Client: My target is the guanine nucleotide exchange factor MSS4 from Digenea, possibly just one domain of it. The site takes in its N-terminal stretch and nearby loops and strands.

The target sequence is: MAAIKATQQNGSVHGITNGEGRNLFDVCCPRCSSIVLKKCSANFTIKQQSLPVYAKKSELTNPTNEFPTDLLDQFWSVNDMYTFENVGFTHDVNSLRYLTCADCELGPIGFQDTNEGPPKVYYVALSRTTHKPSDSTESQ

My starting nanobody is: QLQLVESGGGLVQAGGSMRLSCAASGSITNDVMGWHRQAPGKQRELVAAILGSYPAYDDSVKGRFTISRDNTKNTVYLQMNSLKVEDTAVYYCARVILGPRLEYYWGQGTQVTVSS

A model of the two together, with the target as the first chain:
């Protein structure tokens, strides 16, 4: 029997959010596995945003550099920068501040629009992170 | 194409137990698998999800339901104990394929009816 592909519904992402729309699992850096967001700490959000492909932090903020971009629309959002575990920020470029992994500097994994707010909102891209469980009691 | 086939539903008395199964085509090893349910007149709601060996549950079923998976059979299970009338619903297997853009799939559903 063929599975039915779900259409995107009102900012909910079935199977990875709880009933309040928060992440069911930790959100981690795809390169070094450092925790970016603990489970249940962020909301799923639909927002259109182009982000550069992965590059070094210094290259992302150089105005003479041009990067290919990906158009993304699925994000974990938070309203408080202290919700993040291991996130670094660039200075802003054209009103965007990019988020990177604090441990390995992989980025951009997300962004902040400095024109948005208050309140400030920070976005972490689902496609630029992994969703690894926390608080496991199983060995290995 | 991609398949999700639920089985195991039916009629059960309150306080009873039931086990649902969902067989998937292809490997589910790297996917989030789960169960959602929809009671008449209500929206589909999360029951349980599992990524790797790590489950997550809605508060309404914690301690009564257990989700598990067998990756060699590409199958996910929901063991339901201490069933209540309010557990009556169509239960849908859910598969979330994690990639550059998430893809979500539902099975056709299996009816669970809990009678008093």
């Amino acid at each position: 029997m063929a599975a039915i592909k779900a259409t995107q519904q009102n900012g909910s992402v079935h199977g990875i959010t709880n009933g309040e729309g928060r992440n069911l699992f930790d959100v981690c850096c795809p390169r070094c596995s450092s925790i970016v967001l603990k489970k249940c700490s962020a909301n799923f959000t639909i927002k259109q945003q182009s982000l550069p492909v992965y590059a070094k932090k210094s290259e992302l903020t150089n105005p003479t550099n041009e990067f290919p971009t990906d158009l993304l629309d699925q994000f974990w959002s938070v309203n408080d920068m202290y919700t993040f575990e291991n996130v670094g920020f660039t200075h802003d470029v054209n009103s965007l501040r990019y988020l990177t992994c604090a441990d390995c500097e992989l980025g951009p994994i997300g962004f902040q629009d400095t024109n948005e707010g208050p309140p400030k909102v920070y976005y972490v891209a689902l496609s630029r992170t992994t969703h690894k469980p926390s608080d496991s009691t199983e060995s290995q | 194409q991609l398949q999700l086939v639920e089985s195991g539903g039916g009629l059960v008395q309150a306080g009873g137990s039931m086990r649902l199964s969902c067989a998937a085509s292809g490997s589910i090893t790297n996917d989030v698998m789960g169960w959602h349910r929809q009671a008449p007149g209500k929206q589909r709601e999360l029951v349980a999800a599992i990524l790797g060996s790590y489950p997550a549950y809605d508060d309404s079923v914690k301690g009564r339901f257990t989700i598990s998976r067998d990756n060699t059979k590409n199958t996910v299970y929901l063991q339901m104990n201490s069933l209540k009338v309010e557990d009556t619903a169509v239960y849908y297997c859910a598969r979330v394929i994690l990639g550059p853009r998430l893809e979500y799939y539902w099975g056709q559903g299996t009816q669970v009816t809990v009678s008093s």

Consultant: All structures and binding effects here are predictions from scoring modelled interfaces, not measurements. Numbering is sequential along each chain, with no antibody scheme. Each candidate is compared with its parent, the best design so far.

Client: What does p.Ser53Tyr + p.Pro100Thr do?

Consultant: It is predicted to bind worse. The binder's Ser53 in CDR2 and Pro100 in CDR3 only graze target Glu138 and Ser127, respectively, and the candidate's placement is uncertain. Contacts explain little, though losing proline might loosen the loop.

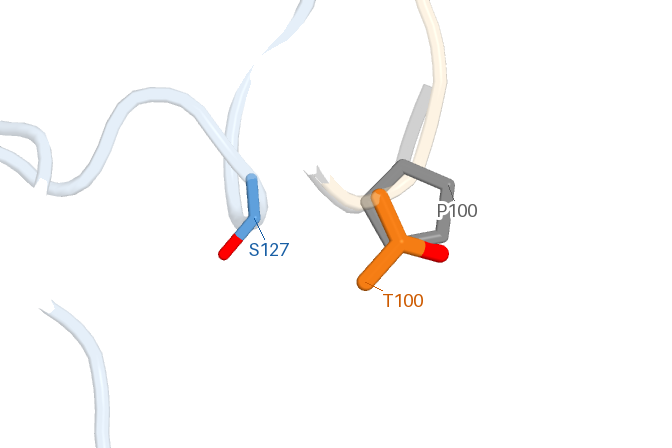
The p.Pro100Thr substitution near target Ser127, with the old side chain gray, the new one orange and target residues blue. Dashes in these pictures mark polar contacts in a single prediction; the text counts only contacts that most of the models share.

Client: And p.Tyr54Val + p.Ala56Phe, both in CDR2?

Consultant: That scores far below the parent. Binder Tyr54 rests against target Pro133, while binder Ala56 brushes target Leu24. The new contacts cannot be assigned reliably, and either substitution could be responsible.

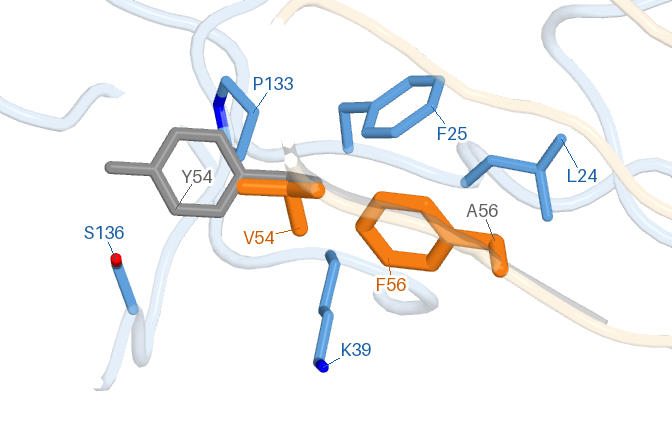
The p.Tyr54Val + p.Ala56Phe candidate laid onto the parent's pose, near target Leu24, Phe25 and Pro133.

Client: What about p.Tyr54Gly alone?

Consultant: It is predicted to bind far worse, and no dependable arrangement emerges. Glycine removes the ring lying on target Pro133 and frees the backbone, either of which may unsettle this parent.

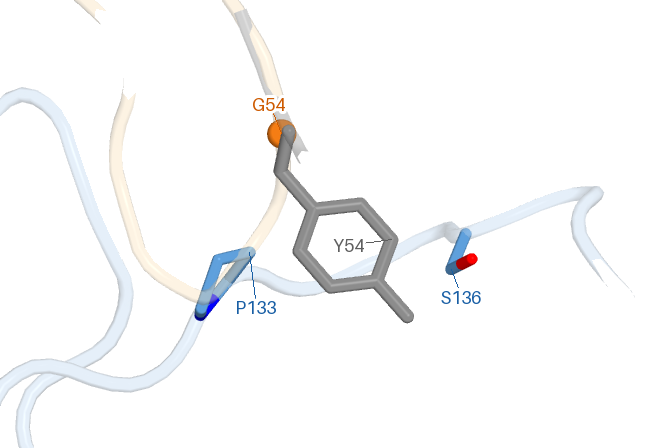
The p.Tyr54Gly candidate laid onto the parent's pose, beside target Pro133 and Ser136.

Client: How does p.Glu103Gln in CDR3 fare?

Consultant: It scores below the parent. Binder Glu103 has only marginal contact with target Lys5, but their charges are opposite. Glutamine keeps the size without the charge, so lost attraction is plausible, although its position is unresolved.

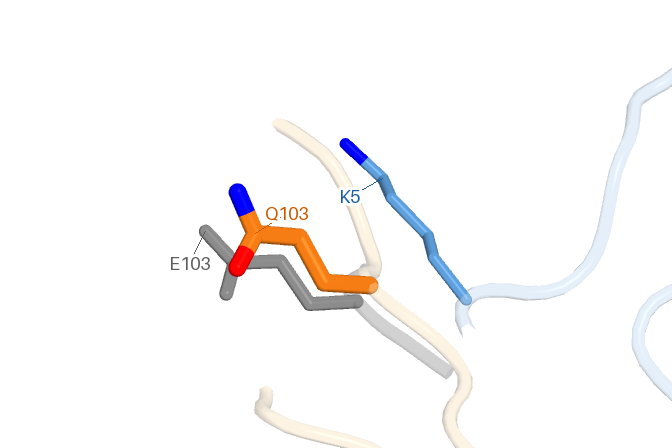
The p.Glu103Gln substitution beside target Lys5.

Client: And p.Glu103Arg?

Consultant: This one is predicted to bind far worse. No trustworthy pose results, but a positive side chain could repel target Lys5. That would fit charge reversal costing more than neutralization.

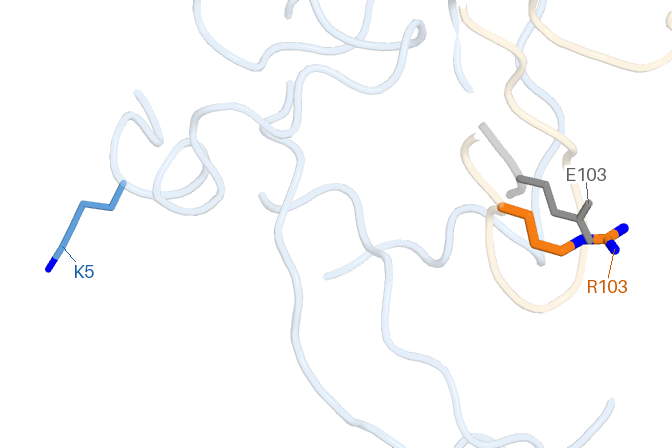
The p.Glu103Arg substitution beside target Lys5.

Client: What happens with p.Ile50Phe + p.Tyr105Asp?

Consultant: The pair scores far below the parent and cannot be placed with confidence. Ile50 in CDR2 hardly reaches target Phe25, whereas Tyr105 in CDR3 lies across target Ala3, Ile4 and Lys5. A short, charged aspartate probably cannot cover that surface, though the phenylalanine may also contribute.

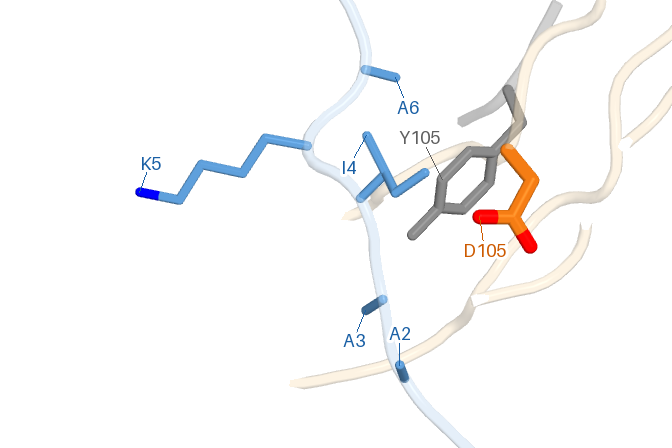
The p.Tyr105Asp substitution along target Ala2 to Ala6.

Client: How about p.Pro100Leu + p.Arg101Tyr?

Consultant: It is predicted to bind far worse. Binder Arg101 forms a salt bridge with target Asp73, which tyrosine cannot reproduce, and binder Pro100, at the edge of target Ser127, may shape CDR3. With the new geometry uncertain, either loss could matter.

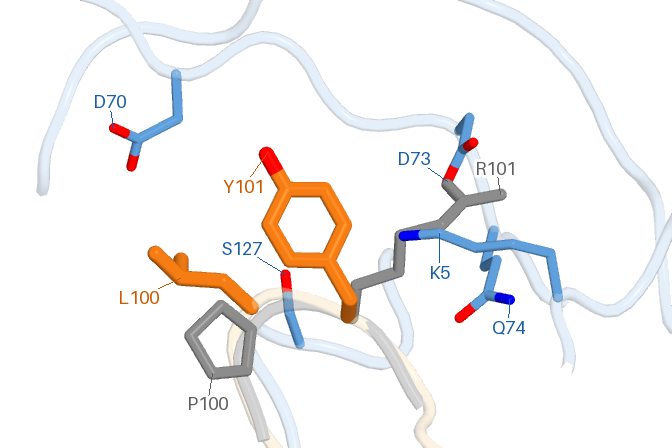
The p.Pro100Leu + p.Arg101Tyr substitutions with target Asp73, Gln74 and Ser127.

Client: What does p.Tyr54Phe give?

Consultant: A candidate that scores below the parent. Phenylalanine keeps the ring that meets target Pro133 and costs less than glycine does, yet its pose is doubtful too. The parent's contacts do not explain why the hydroxyl matters.

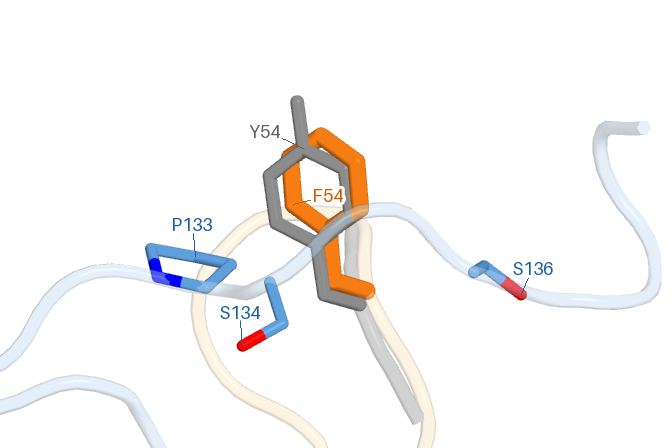
The p.Tyr54Phe substitution near target Pro133, Ser134 and Ser136.

Client: And p.Leu51Trp + p.Val96Phe?

Consultant: Together they are predicted to bind far worse. Leu51 in CDR2 nestles against target Phe25 and His131, and Val96 in CDR3 against target Gly15. Large rings might crowd either spot, but there is no reliable complex to confirm it.

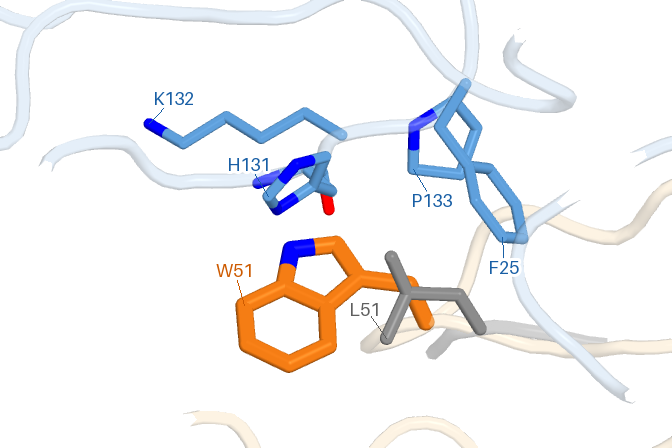
The p.Leu51Trp substitution among target Phe25, His131, Lys132 and Pro133.

Client: What of p.Leu51Ile + p.Glu103His?

Consultant: It scores far below the parent, with its contacts undetermined. Isoleucine branches closer to the backbone, perhaps altering the fit against target Phe25 and His131, while histidine gives up the negative charge near target Lys5.

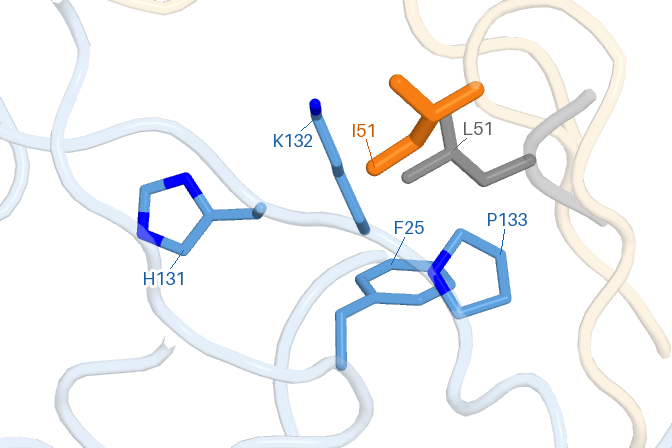
The p.Leu51Ile substitution with target Phe25 and His131 to Pro133.

Client: How does p.Val32Ala + p.Glu103Asn compare?

Consultant: This candidate is predicted to bind far worse. Val32 in CDR1 makes hydrophobic contact with target Ile16 and Phe25, which alanine may be too short to keep. Asparagine also removes the charge near target Lys5. Both explanations are tentative without a settled pose.

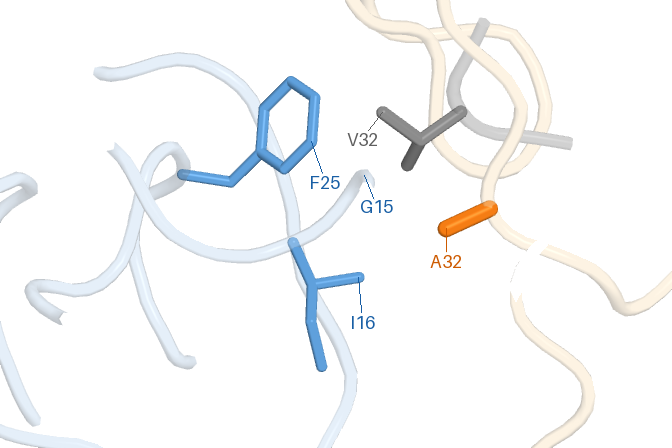
The p.Val32Ala substitution near target Gly15, Ile16 and Phe25.

Client: And p.Leu51Met + p.Tyr105Gln?

Consultant: That scores far below the parent and has no clear placement. Flexible methionine replaces the leucine against target Phe25 and His131, and polar glutamine replaces the ring over target Ala3 to Lys5. Packing could suffer at either patch.

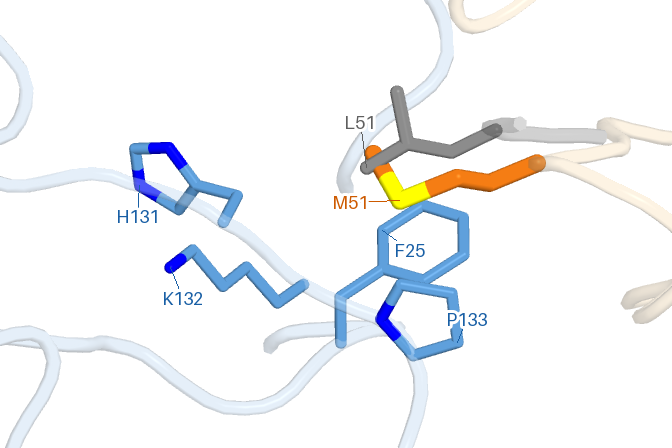
The p.Leu51Met substitution with target Phe25 and His131 to Pro133.

Client: What comes of p.Val96Tyr + p.Tyr105Asp?

Consultant: It is predicted to bind far worse. The pair adds bulk where valine meets target Gly15 and strips a ring from beside the target's N-terminal stretch. Crowding and lost packing are both possible, but the new contacts are unknown.

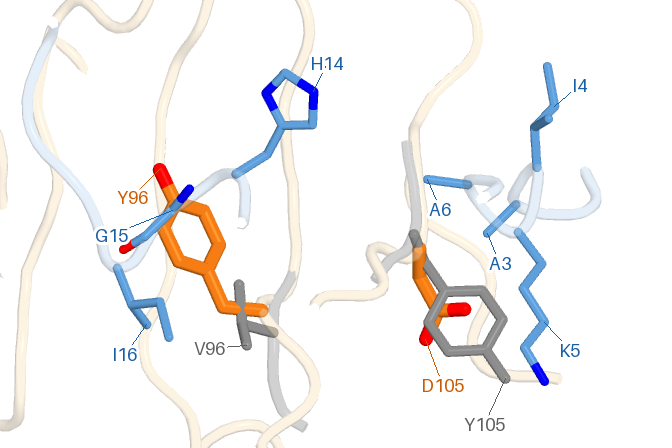
The p.Val96Tyr + p.Tyr105Asp candidate laid onto the parent's pose, with target Ala3 to Ala6 and His14 to Ile16.

Client: How about p.Ala56Leu + p.Arg101Gln?

Consultant: The combination scores far below the parent, and its orientation is uncertain. Neutral glutamine cannot keep the salt bridge to target Asp73. That is a likely cost, although enlarging the alanine beside target Leu24 could matter as well.

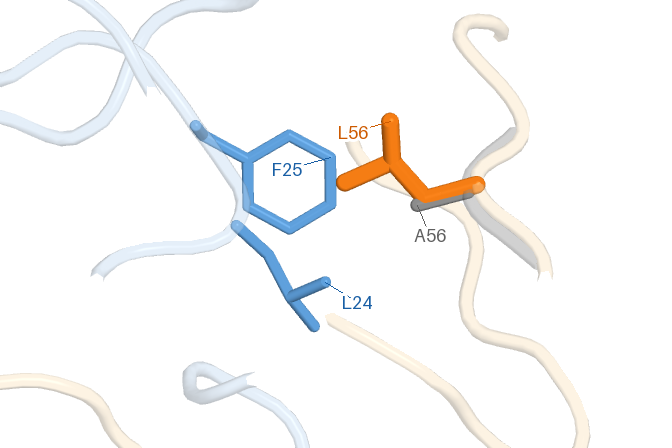
The p.Ala56Leu substitution near target Leu24 and Phe25, with the candidate laid onto the parent's pose.

Client: And p.Gly99Ala + p.Tyr105Thr?

Consultant: It is predicted to bind far worse, with no convincing fit. Binder Gly99 only skims target Ser127, but may permit a CDR3 bend that alanine resists. Threonine, meanwhile, offers much less surface than tyrosine to target Ala3, Ile4 and Lys5.

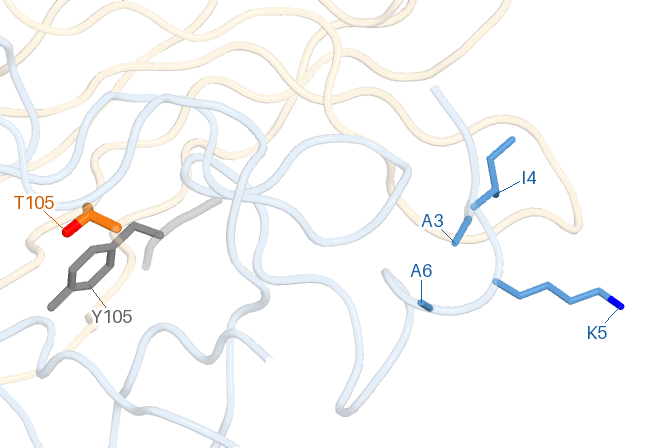
The p.Tyr105Thr substitution along target Ala3 to Ala6.

Client: What does p.Val96Thr + p.Leu102Val do?

Consultant: It is predicted to bind far better and becomes the parent. Where binder Val96 lies against target Gly15, the similarly sized Thr96 lies against target Ile16. Binder Val102 gives up leucine's contact with Ile16, keeps the packing on target Leu126 and the backbone hydrogen bond to target Gln74, and adds another from its backbone to target Gln8.

Nearby, binder Arg101 now leans on target Gln74, and binder Glu103 forms a salt bridge with target Lys5. Compact, branched side chains may let CDR3 seat more closely, but neither substitution can be credited alone.

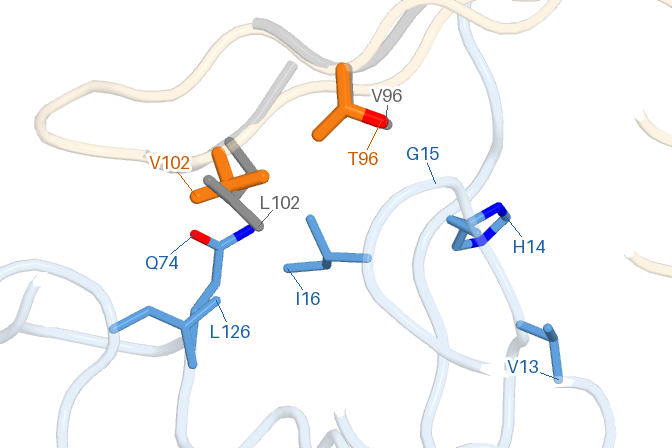
The p.Val96Thr + p.Leu102Val substitutions with target Gly15, Ile16, Gln74 and Leu126.

Client: What about p.Tyr54Gly on this parent?

Consultant: It scores above the parent and is carried forward. Tyrosine's packing against target Pro133 gives way to faint contact with target Phe25 and Pro133, so contacts do not explain the gain. The same substitution scores far below the starting design when made there. Perhaps the altered CDR3 anchors the binder well enough to make the ring dispensable.

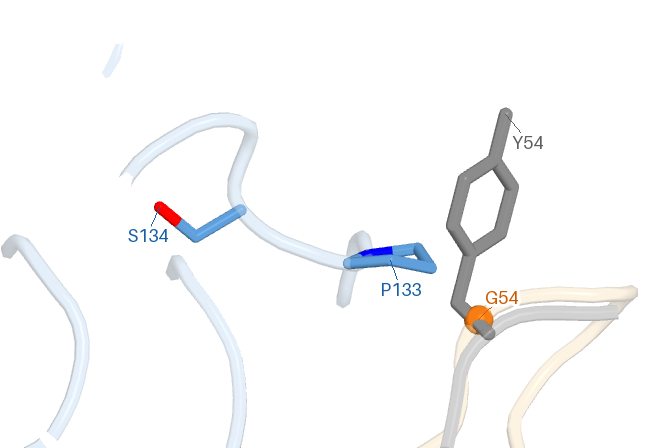
The p.Tyr54Gly substitution beside target Pro133 and Ser134.

Client: And p.Leu98Phe + p.Tyr104Thr, both in CDR3?

Consultant: The pair is predicted to bind better and is kept. Binder Leu98 scarcely reaches target His131, whereas the broader Phe98 packs against it. Binder Thr104 retains tyrosine's backbone pairing and packing with target Ala6. It loses packing on target Gln8 and His14, and trades a hydrogen bond to the target backbone at Thr7 for one at Gly15.

Elsewhere, binder His36 gains a hydrogen bond to the backbone of target His14, binder Trp106 settles against that histidine, and binder Arg101 hydrogen-bonds to target Gln8. Binder Thr96 and Tyr105 lose their packing on target Ile16 and Ala3, respectively. The smaller threonine may let the framework approach, though the gain belongs to the pair.

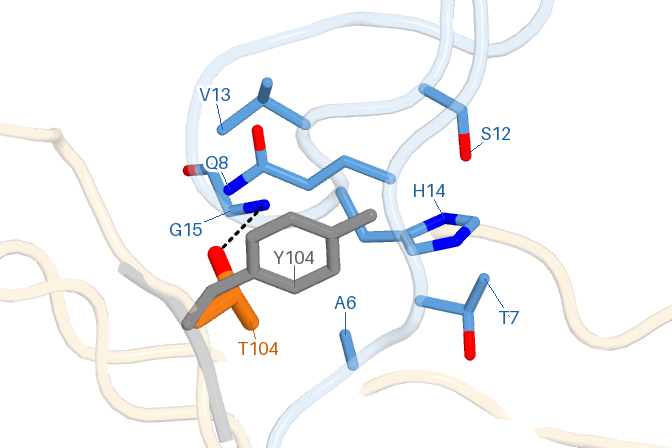
The p.Tyr104Thr substitution among target Ala6, Thr7, Gln8, His14 and Gly15.

Client: Which design is best overall?

Consultant: The one carrying p.Tyr54Gly + p.Val96Thr + p.Leu98Phe + p.Leu102Val + p.Tyr104Thr. It is predicted to bind far better than the start, with a confidently modelled interface.

Its sequence is: QLQLVESGGGLVQAGGSMRLSCAASGSITNDVMGWHRQAPGKQRELVAAILGSGPAYDDSVKGRFTISRDNTKNTVYLQMNSLKVEDTAVYYCARTIFGPRVETYWGQGTQVTVSS

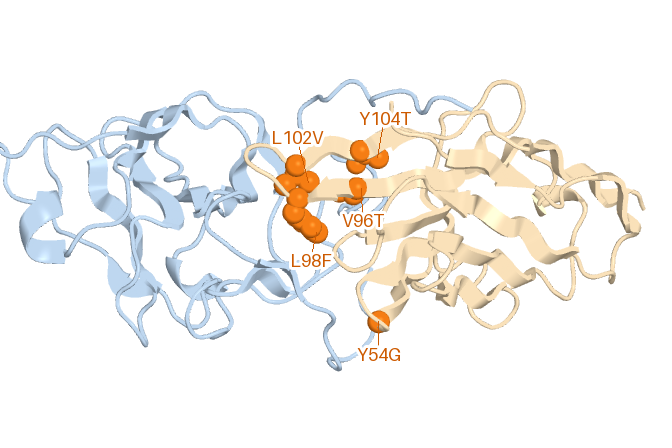
The final complex, with the target pale blue, the binder pale orange and side chains that differ from the start as orange spheres.

Client: So what does this target want from a binder?

Consultant: The predictions favor backbone pairing with its N-terminal stretch: binder Leu2, Trp106 and Thr104 with target Ala3, Ile4 and Ala6, respectively. They also favor complementary charges, with binder Arg101 at target Asp73 and binder Glu103 near target Lys5. The best design keeps hydrophobic Val32 and Leu51 against target Phe25 and aromatic Tyr105 against target Lys5. It adds compact side chains at binder positions 96, 102 and 104, and a ring at 98 against target His131.

In the binder, the predictions argue against neutralizing or reversing the charge at 103. From paired substitutions only, they also discourage rings at 96, shrinking Val32, and replacing Leu51, Arg101 or Tyr105. Position 54 depends on context: tyrosine is favored in the starting design, and glycine once Thr96 and Val102 are in place.